User: Which surface of Bacillota holo-[acyl-carrier-protein] synthase does this 63-residue minibinder cover?

Target: MKGIGTDIIEIKRIKQLNHRERFIHKLLSEEEFRLYQSFQHEKRQNEFLAGRWAAKEALYKALGSYCDGKSYKDFSIMNDERGKPYLLSPMLENVHISISHCENYAVAFVIWA

Starting binder: NEVLEEAARVVRRGLSFRQAARRLARSLPSGDYSEDDLETVEVALDVLGDDELLERFERMRRQ

The two are predicted to dock like this:
């Protein structure tokens, strides 16, 4: 196992942003932004943002120095047909991502096997 | 720079964008920090709700 990372994010912090658009632009890749825009309800959008934020923090922890010089938006986390998150870009073998939400929190785990 | 140091400490202690704060902290002695890192720390301060420090940080960057 090359690395492991986890992070937890309070969803209310997304609702309380002074500069929501700036946050979104800093966090999401182009592919992820299109997915974000597809959600009809703000609650789902906030869950998505919190989940991607937690996942990208977890990615930084798990991938270590591989992330040197990379921005959050350089990582594209998408979902397969069953809704399972995976790292689309950059292409790395054996990176596994799990994201969960409850009413108030999003949590992510990343393993680099 | 006192504002950069305080920002790095605040973000690092929070649960938000901690890796950006670590990168900023490592670059402070040399002064070789990127605009991307500064912008990420700015966003992190927003997320943490430290509005006074965010305004000081934004003011510093405008100079």
């Amino acid at each position: 196992m090359k690395g492991i990372g986890t992070d937890i994010i309070e969803i209310k912090r997304i609702k309380q942003l002074n500069h929501r658009e700036r946050f979104i632009h800093k966090l999401l890749s182009e592919e992820e932004f299109r997915l974000y825009q597809s959600f009809q309800h703000e609650k789902r959008q906030n869950e998505f943002l919190a989940g991607r934020w937690a996942a990208k923090e977890a990615l930084y922890k798990a991938l270590g120095s591989y992330c040197d010089g990379k921005s959050y938006k350089d990582f594209s986390i998408m979902n397969d047909e069953r809704g399972k998150p995976y790292l689309l870009s950059p292409m790395l073998e054996n990176v596994h991502i799990s994201i969960s939400h409850c009413e108030n929190y999003a949590v992510a785990f990343v393993i680099w096997a | 720079n006192e504002v950069l140091e305080e920002a790095a400490r605040v973000v690092r202690r929070g649960l938000s964008f901690r890796q950006a704060a670590r990168r900023l902290a490592r670059s402070l002695p040399s002064g070789d920090y990127s605009e991307d890192d500064l912008e990420t720390v700015e966003v992190a301060l927003d997320v943490l709700g430290d509005d006074e420090l965010l305004e000081r940080f934004e003011r510093m960057r405008r100079q």

Reply: It covers a largely helical patch, where the target's L17, F23, W53 and Y72 offer nonpolar surface beside positively charged R22 and K26 and a loop carrying N18 and H19. All structures and binding changes here are computed predictions, not observations. The starting binder is our reference until a variant improves on it.

User: Is the D36→L, E39→Y, E58→M variant worth pursuing for binding?

Reply: Binder D36 and E39 form salt bridges with target K26, and E58 with R22. No, it is predicted to bind worse. It has no reliable pose, plausibly because neutral replacements cannot complement those positive charges.

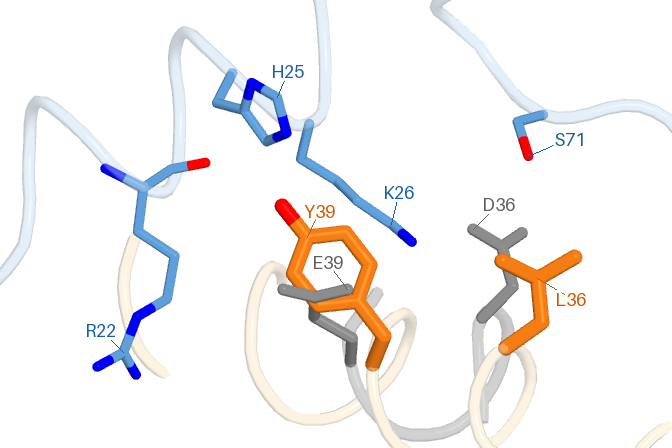
D36→L and E39→Y are overlaid on the reference pose near target R22, H25, K26 and S71, with old side chains gray, new ones orange and target residues blue. Only one of the repeated predictions is pictured each time, with dashes for its possible hydrogen bonds; the text goes by what most predictions agree on, which may be fewer bonds.

User: Is binding worse or better with F17→R, D36→E and T40→N?

Reply: Binder F17 rests against target F23, W53 and Y72, while D36 and T40 hydrogen-bond to K26. Predicted binding is worse, and the placement uncertain. Arginine may suit that aromatic patch poorly, though its effect isn't isolated.

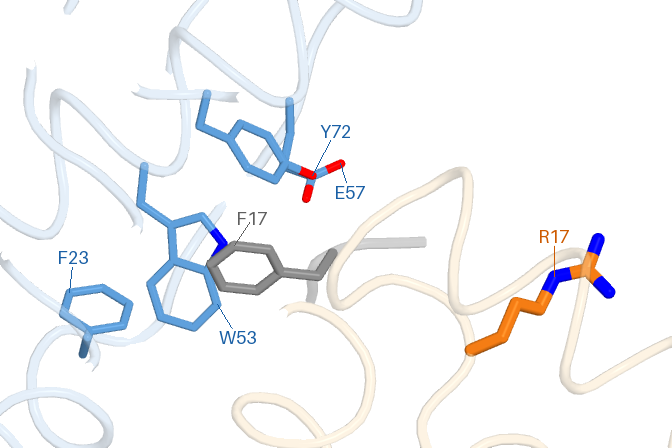
F17→R is overlaid near target F23, W53, E57 and Y72.

User: How would F17→D, E39→S and E58→Q change engagement?

Reply: These replace the same binder ring and the acids paired with target K26 and R22. Modelled engagement weakens, with no dependable pose. Putting charge among aromatics and removing salt bridges could both cost.

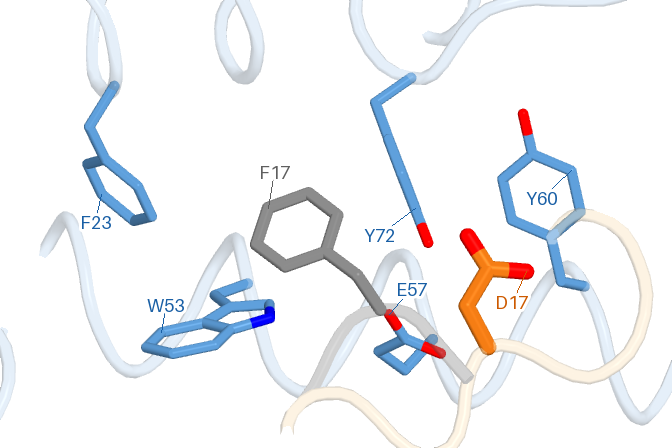
F17→D is overlaid near target F23, W53 and Y72.

User: Is V43→A expected to enhance or reduce affinity?

Reply: V43, on binder helix 3, nestles against target R22, F23 and K26. The mutation is expected to reduce affinity. No clear pose emerges; alanine is probably too short to fill that space.

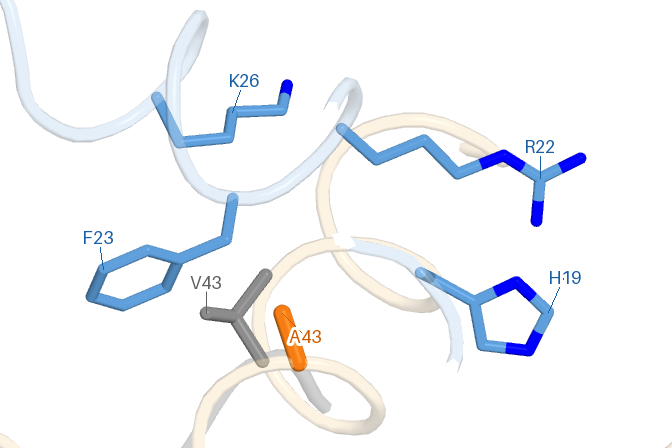
V43→A is shown with target H19, R22, F23 and K26.

User: Is S16→G with E39→D and V47→A worth pursuing?

Reply: Binder S16 touches target W53, E39 pairs with K26, and V47 meets L17, F23 and W53. Yes, it is predicted to bind better and becomes the reference. The pose shifts: D39 bridges target R22 and K26, A47 retains F23 and W53, and G16 grazes Y60, K70 and S71. Smaller side chains may jointly allow a better fit.

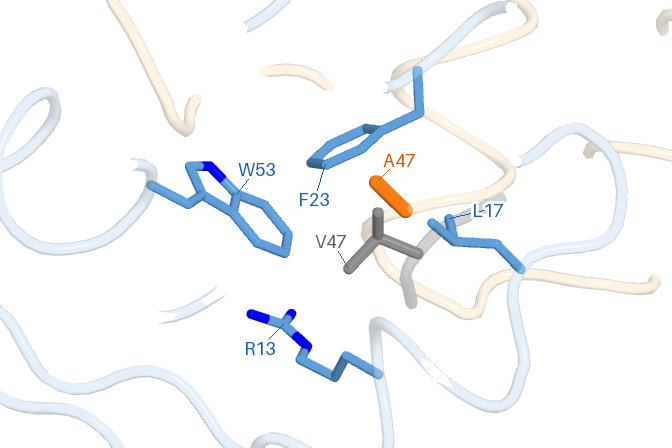
V47→A is shown with target R13, L17, F23 and W53.

User: Is binding worse or better with G16→S, F17→M and S34→D?

Reply: Binder G16 skims the surface, F17 now lies against target F23 and Y72, and loop residue S34 has no steady partner. The prediction is worse. S16 meets target S71, while M17 keeps Y72 but loses F23, so reduced aromatic packing may contribute.

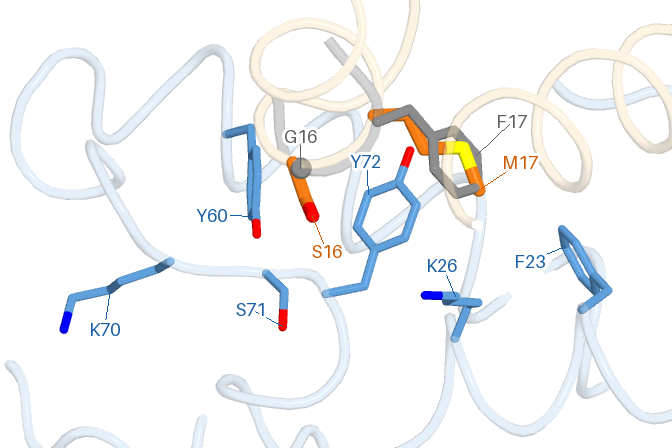
F17→M and G16→S are shown near target F23, S71 and Y72.

User: How would A44→G change engagement?

Reply: A44, on binder helix 3, makes no lasting target contact. Predicted engagement strengthens greatly, making this the reference. G44 has no partner either, but binder L15 gains contact with target E57, and Q19 with G69. The benefit seems indirect, perhaps through how the helices settle.

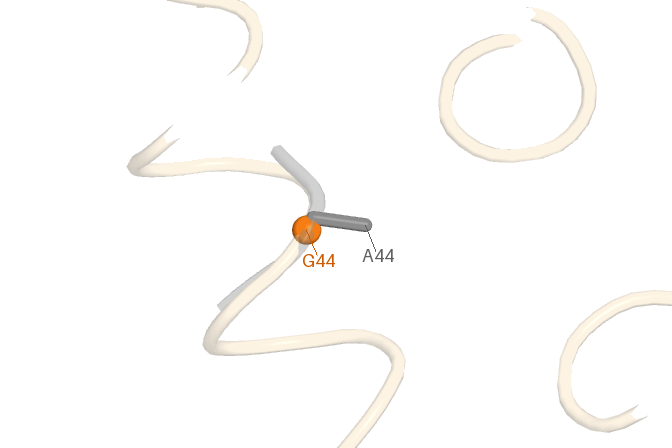
A44→G is shown with no target residue nearby.

User: Is G14→K expected to enhance or reduce affinity?

Reply: G14, in a binder loop, only brushes target E57 and Y72. Expected affinity falls sharply, with no trustworthy pose. The contacts don't explain why.

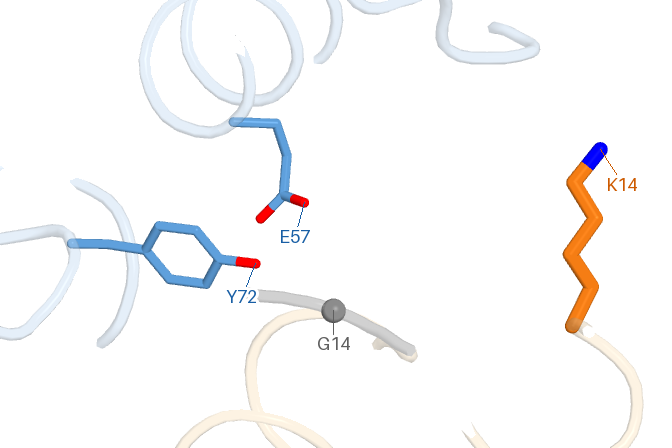
G14→K is overlaid near target E57 and Y72.

User: Is G14→K worth pursuing together with V3→L and S27→A?

Reply: Binder G14 has those same light contacts, while V3 and S27, on helices 1 and 2, have no steady ones. Yes, predicted binding improves, and this becomes the reference. K14 forms a salt bridge with target D7 and lies along W53 and E57, although binder L15 loses its packing with E57, and F17 with F23. L3 and A27 stay off the interface. Since lysine alone does badly, one or both may help accommodate it indirectly.

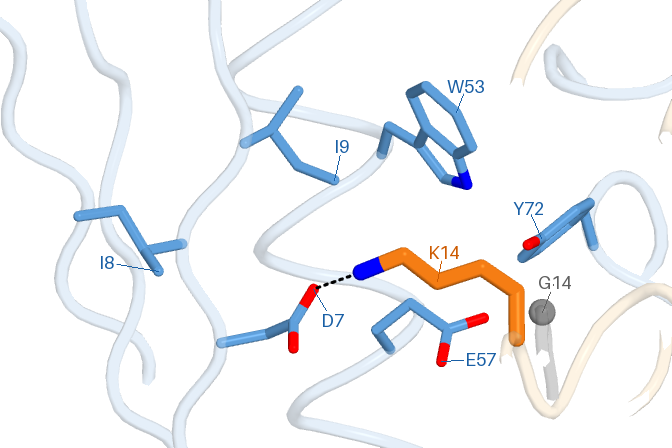
G14→K is shown near target D7, W53 and E57.

User: Is binding worse or better with L28→A?

Reply: L28, on binder helix 2, has no regular target partner. Neither: predicted binding is about unchanged, so the reference stays. A28 also lacks a partner, which probably explains the tolerance.

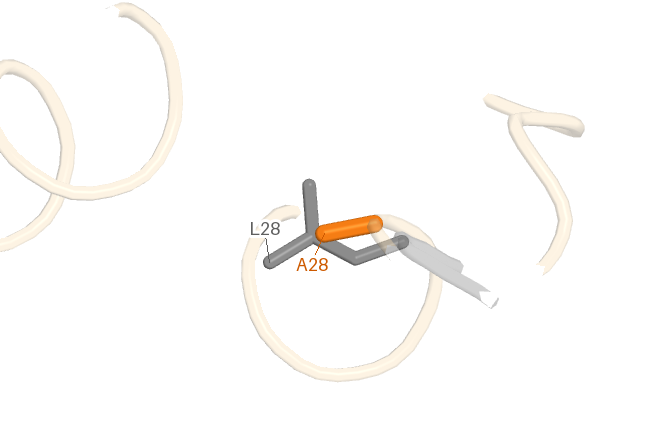
L28→A is shown with no target residue in range.

User: How would G16→R and T40→V change engagement?

Reply: Binder G16 now makes a backbone hydrogen bond with target E57, and T40 hydrogen-bonds to K26. Modelled engagement weakens greatly, leaving the pose unresolved. Valine lacks threonine's hydroxyl and arginine may crowd the interface; either could be responsible.

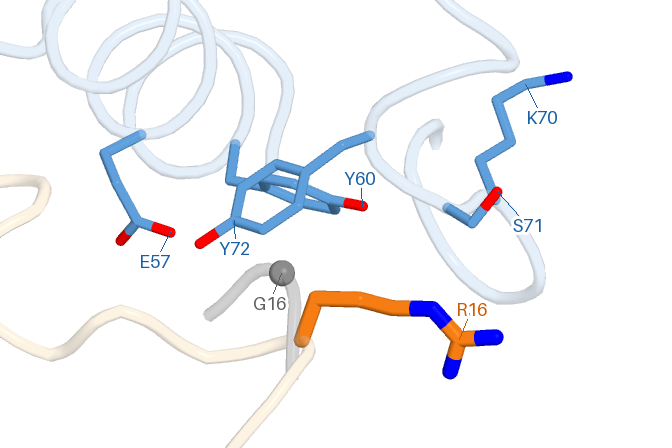
G16→R is overlaid near target E57, Y60 and K70.

User: Are K14→H and L15→P expected to enhance or reduce affinity?

Reply: Binder K14 engages target D7, W53 and E57, while L15 touches Y60 and makes a backbone hydrogen bond with E57. They are expected to reduce it. H14 merely grazes E57, without the salt bridge. P15 keeps Y60 but loses the hydrogen bond, consistent with proline lacking an amide hydrogen. Both losses may matter.

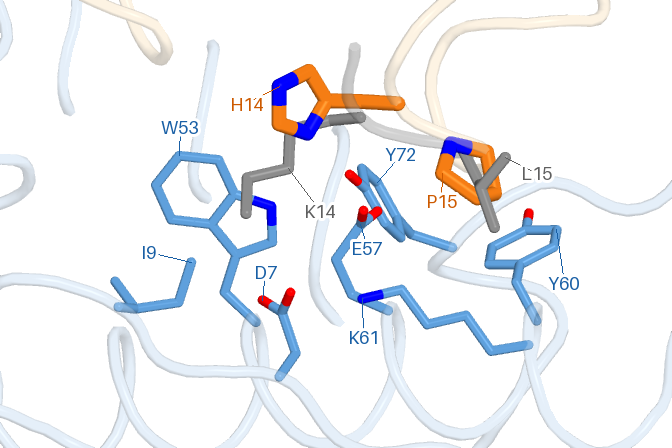
K14→H and L15→P are shown near target D7, W53, E57 and Y60.

User: Is the L24→V, L28→A, D51→E variant worth pursuing?

Reply: Neither binder leucine steadily contacts the target, and D51, on helix 4, just reaches target N18. No, it is predicted to bind far worse, with no settled pose. Trimming both leucines might disturb the binder's own packing, but the contacts offer no explanation.

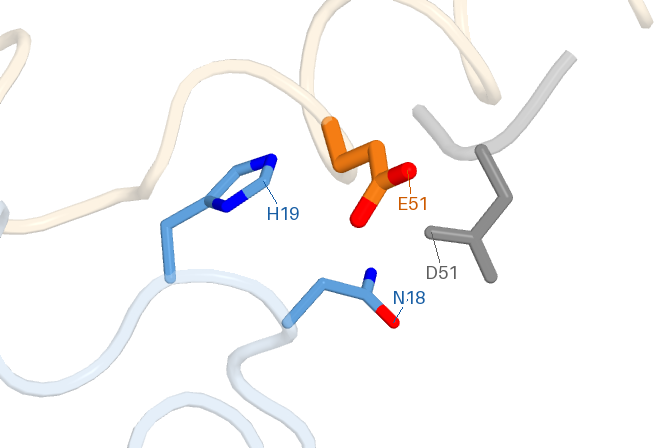
D51→E is overlaid near target N18 and H19.

User: Is binding worse or better with D36→E, A47→S and L48→A?

Reply: Along binder helix 3, D36 pairs with target K26, A47 sits against F23 and W53, and L48 brushes R13. Computed binding is far worse, and the placement unclear. A hydroxyl may be unwelcome against those rings, though the other mutations could contribute.

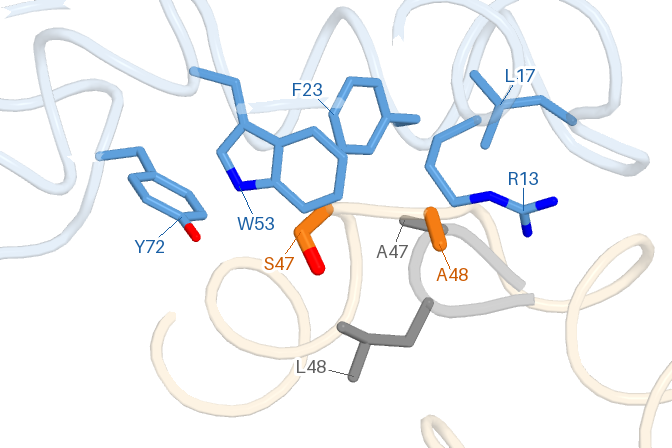
A47→S and L48→A are overlaid near target R13, F23 and W53.

User: How would D36→S, D39→W and D46→T change engagement?

Reply: Binder D36 and D39 pair with target K26, and D39 also with R22. D46 hydrogen-bonds to target N18 and the backbone of N18 and H19. Predicted engagement weakens severely, without a credible pose. Removing these carboxylates probably sacrifices both charge pairing and the hold on that loop.

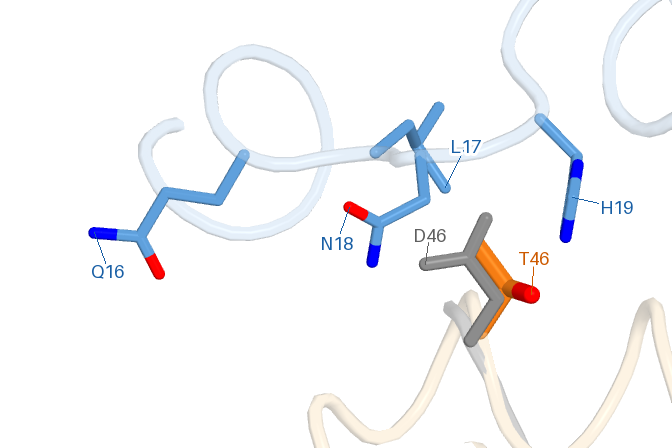
D46→T is overlaid near target Q16, L17, N18 and H19.

User: Are L48→G and D51→N expected to enhance or reduce affinity?

Reply: Binder L48 lightly contacts target R13, as D51 does N18. Expected affinity drops. N51 gains a hydrogen bond to N18 and G48 still skims R13, but binder D46 loses its packing against target H19. Glycine may loosen helix 3 here, or the lost charge may matter.

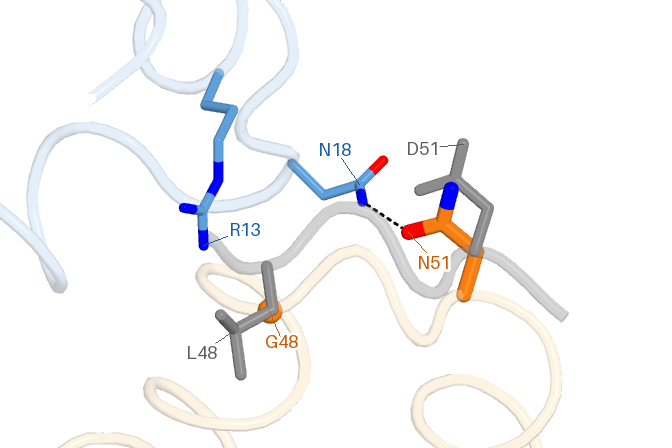
D51→N and L48→G are shown with target R13 and N18.

User: Is restoring starting residues with K14→G and G16→S worth pursuing?

Reply: Binder K14 contacts target D7, W53 and E57, and G16 has its backbone bond with E57. No, predicted binding is far worse. S16 preserves that bond, but G14 has no steady contact, and binder L15 loses target E57 and Y60. These losses apparently outweigh binder F17's added packing against F23 and K26.

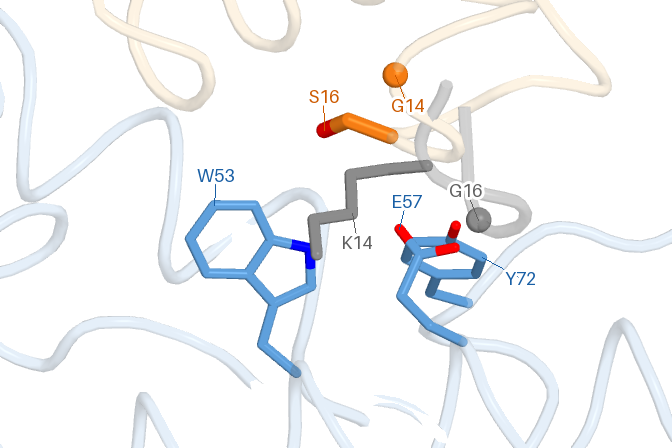
G16→S and K14→G are shown near target W53, E57 and Y72, with the old binder overlaid on the new pose.

User: Is binding worse or better with R12→S and D51→E?

Reply: R12, on binder helix 1, has no stable target contact, and D51 only grazes target N18. Predicted binding is better, so this becomes the reference. E51 hydrogen-bonds to N18, S12 stays unengaged, and binder D46 loses its packing against H19. Glutamate's extra reach with retained charge may help, but it also appears in a much poorer variant, so it can't take sole credit.

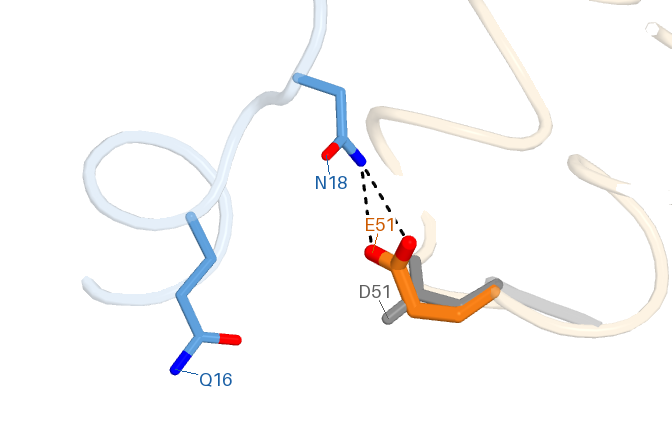
D51→E is shown with target Q16 and N18.

User: Which design is best overall?

Reply: This last reference, which is predicted to bind far better than the start and has a confidently modelled interface. It carries V3→L, R12→S, G14→K, S16→G, S27→A, E39→D, A44→G, V47→A and D51→E.

Final binder: NELLEEAARVVSRKLGFRQAARRLARALPSGDYSEDDLDTVEVGLDALGDEELLERFERMRRQ

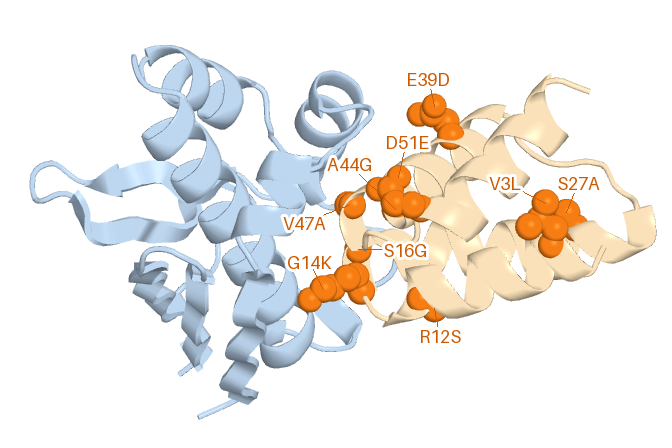
The final complex shows the target in pale blue, the binder in pale orange and side chains changed from the start as orange spheres.

User: What does this target want from a binder?

Reply: The predictions favor acids at binder positions 36, 39 and 42 facing target R22 and K26, supported by T40's hydroxyl, with D46 and E51 hydrogen-bonding to the target's N18 loop. The aromatic patch suits nonpolar binder residues of fitting size: phenylalanine at 17, valine at 43 and alanine at 47.

They also favor binder L15 and G16 for backbone bonds with target E57, and glycine at 44, just off the interface. Lysine at 14 reaches target D7, but is favored only alongside L3 and A27 among the variants tried.

Avoid shrinking V43 or adding K14 alone. With less certainty, because those mutations come in combinations, the predictions also discourage stripping the interface acids, placing charge at 17, proline at 15, bulk at 16 or a polar group at 47.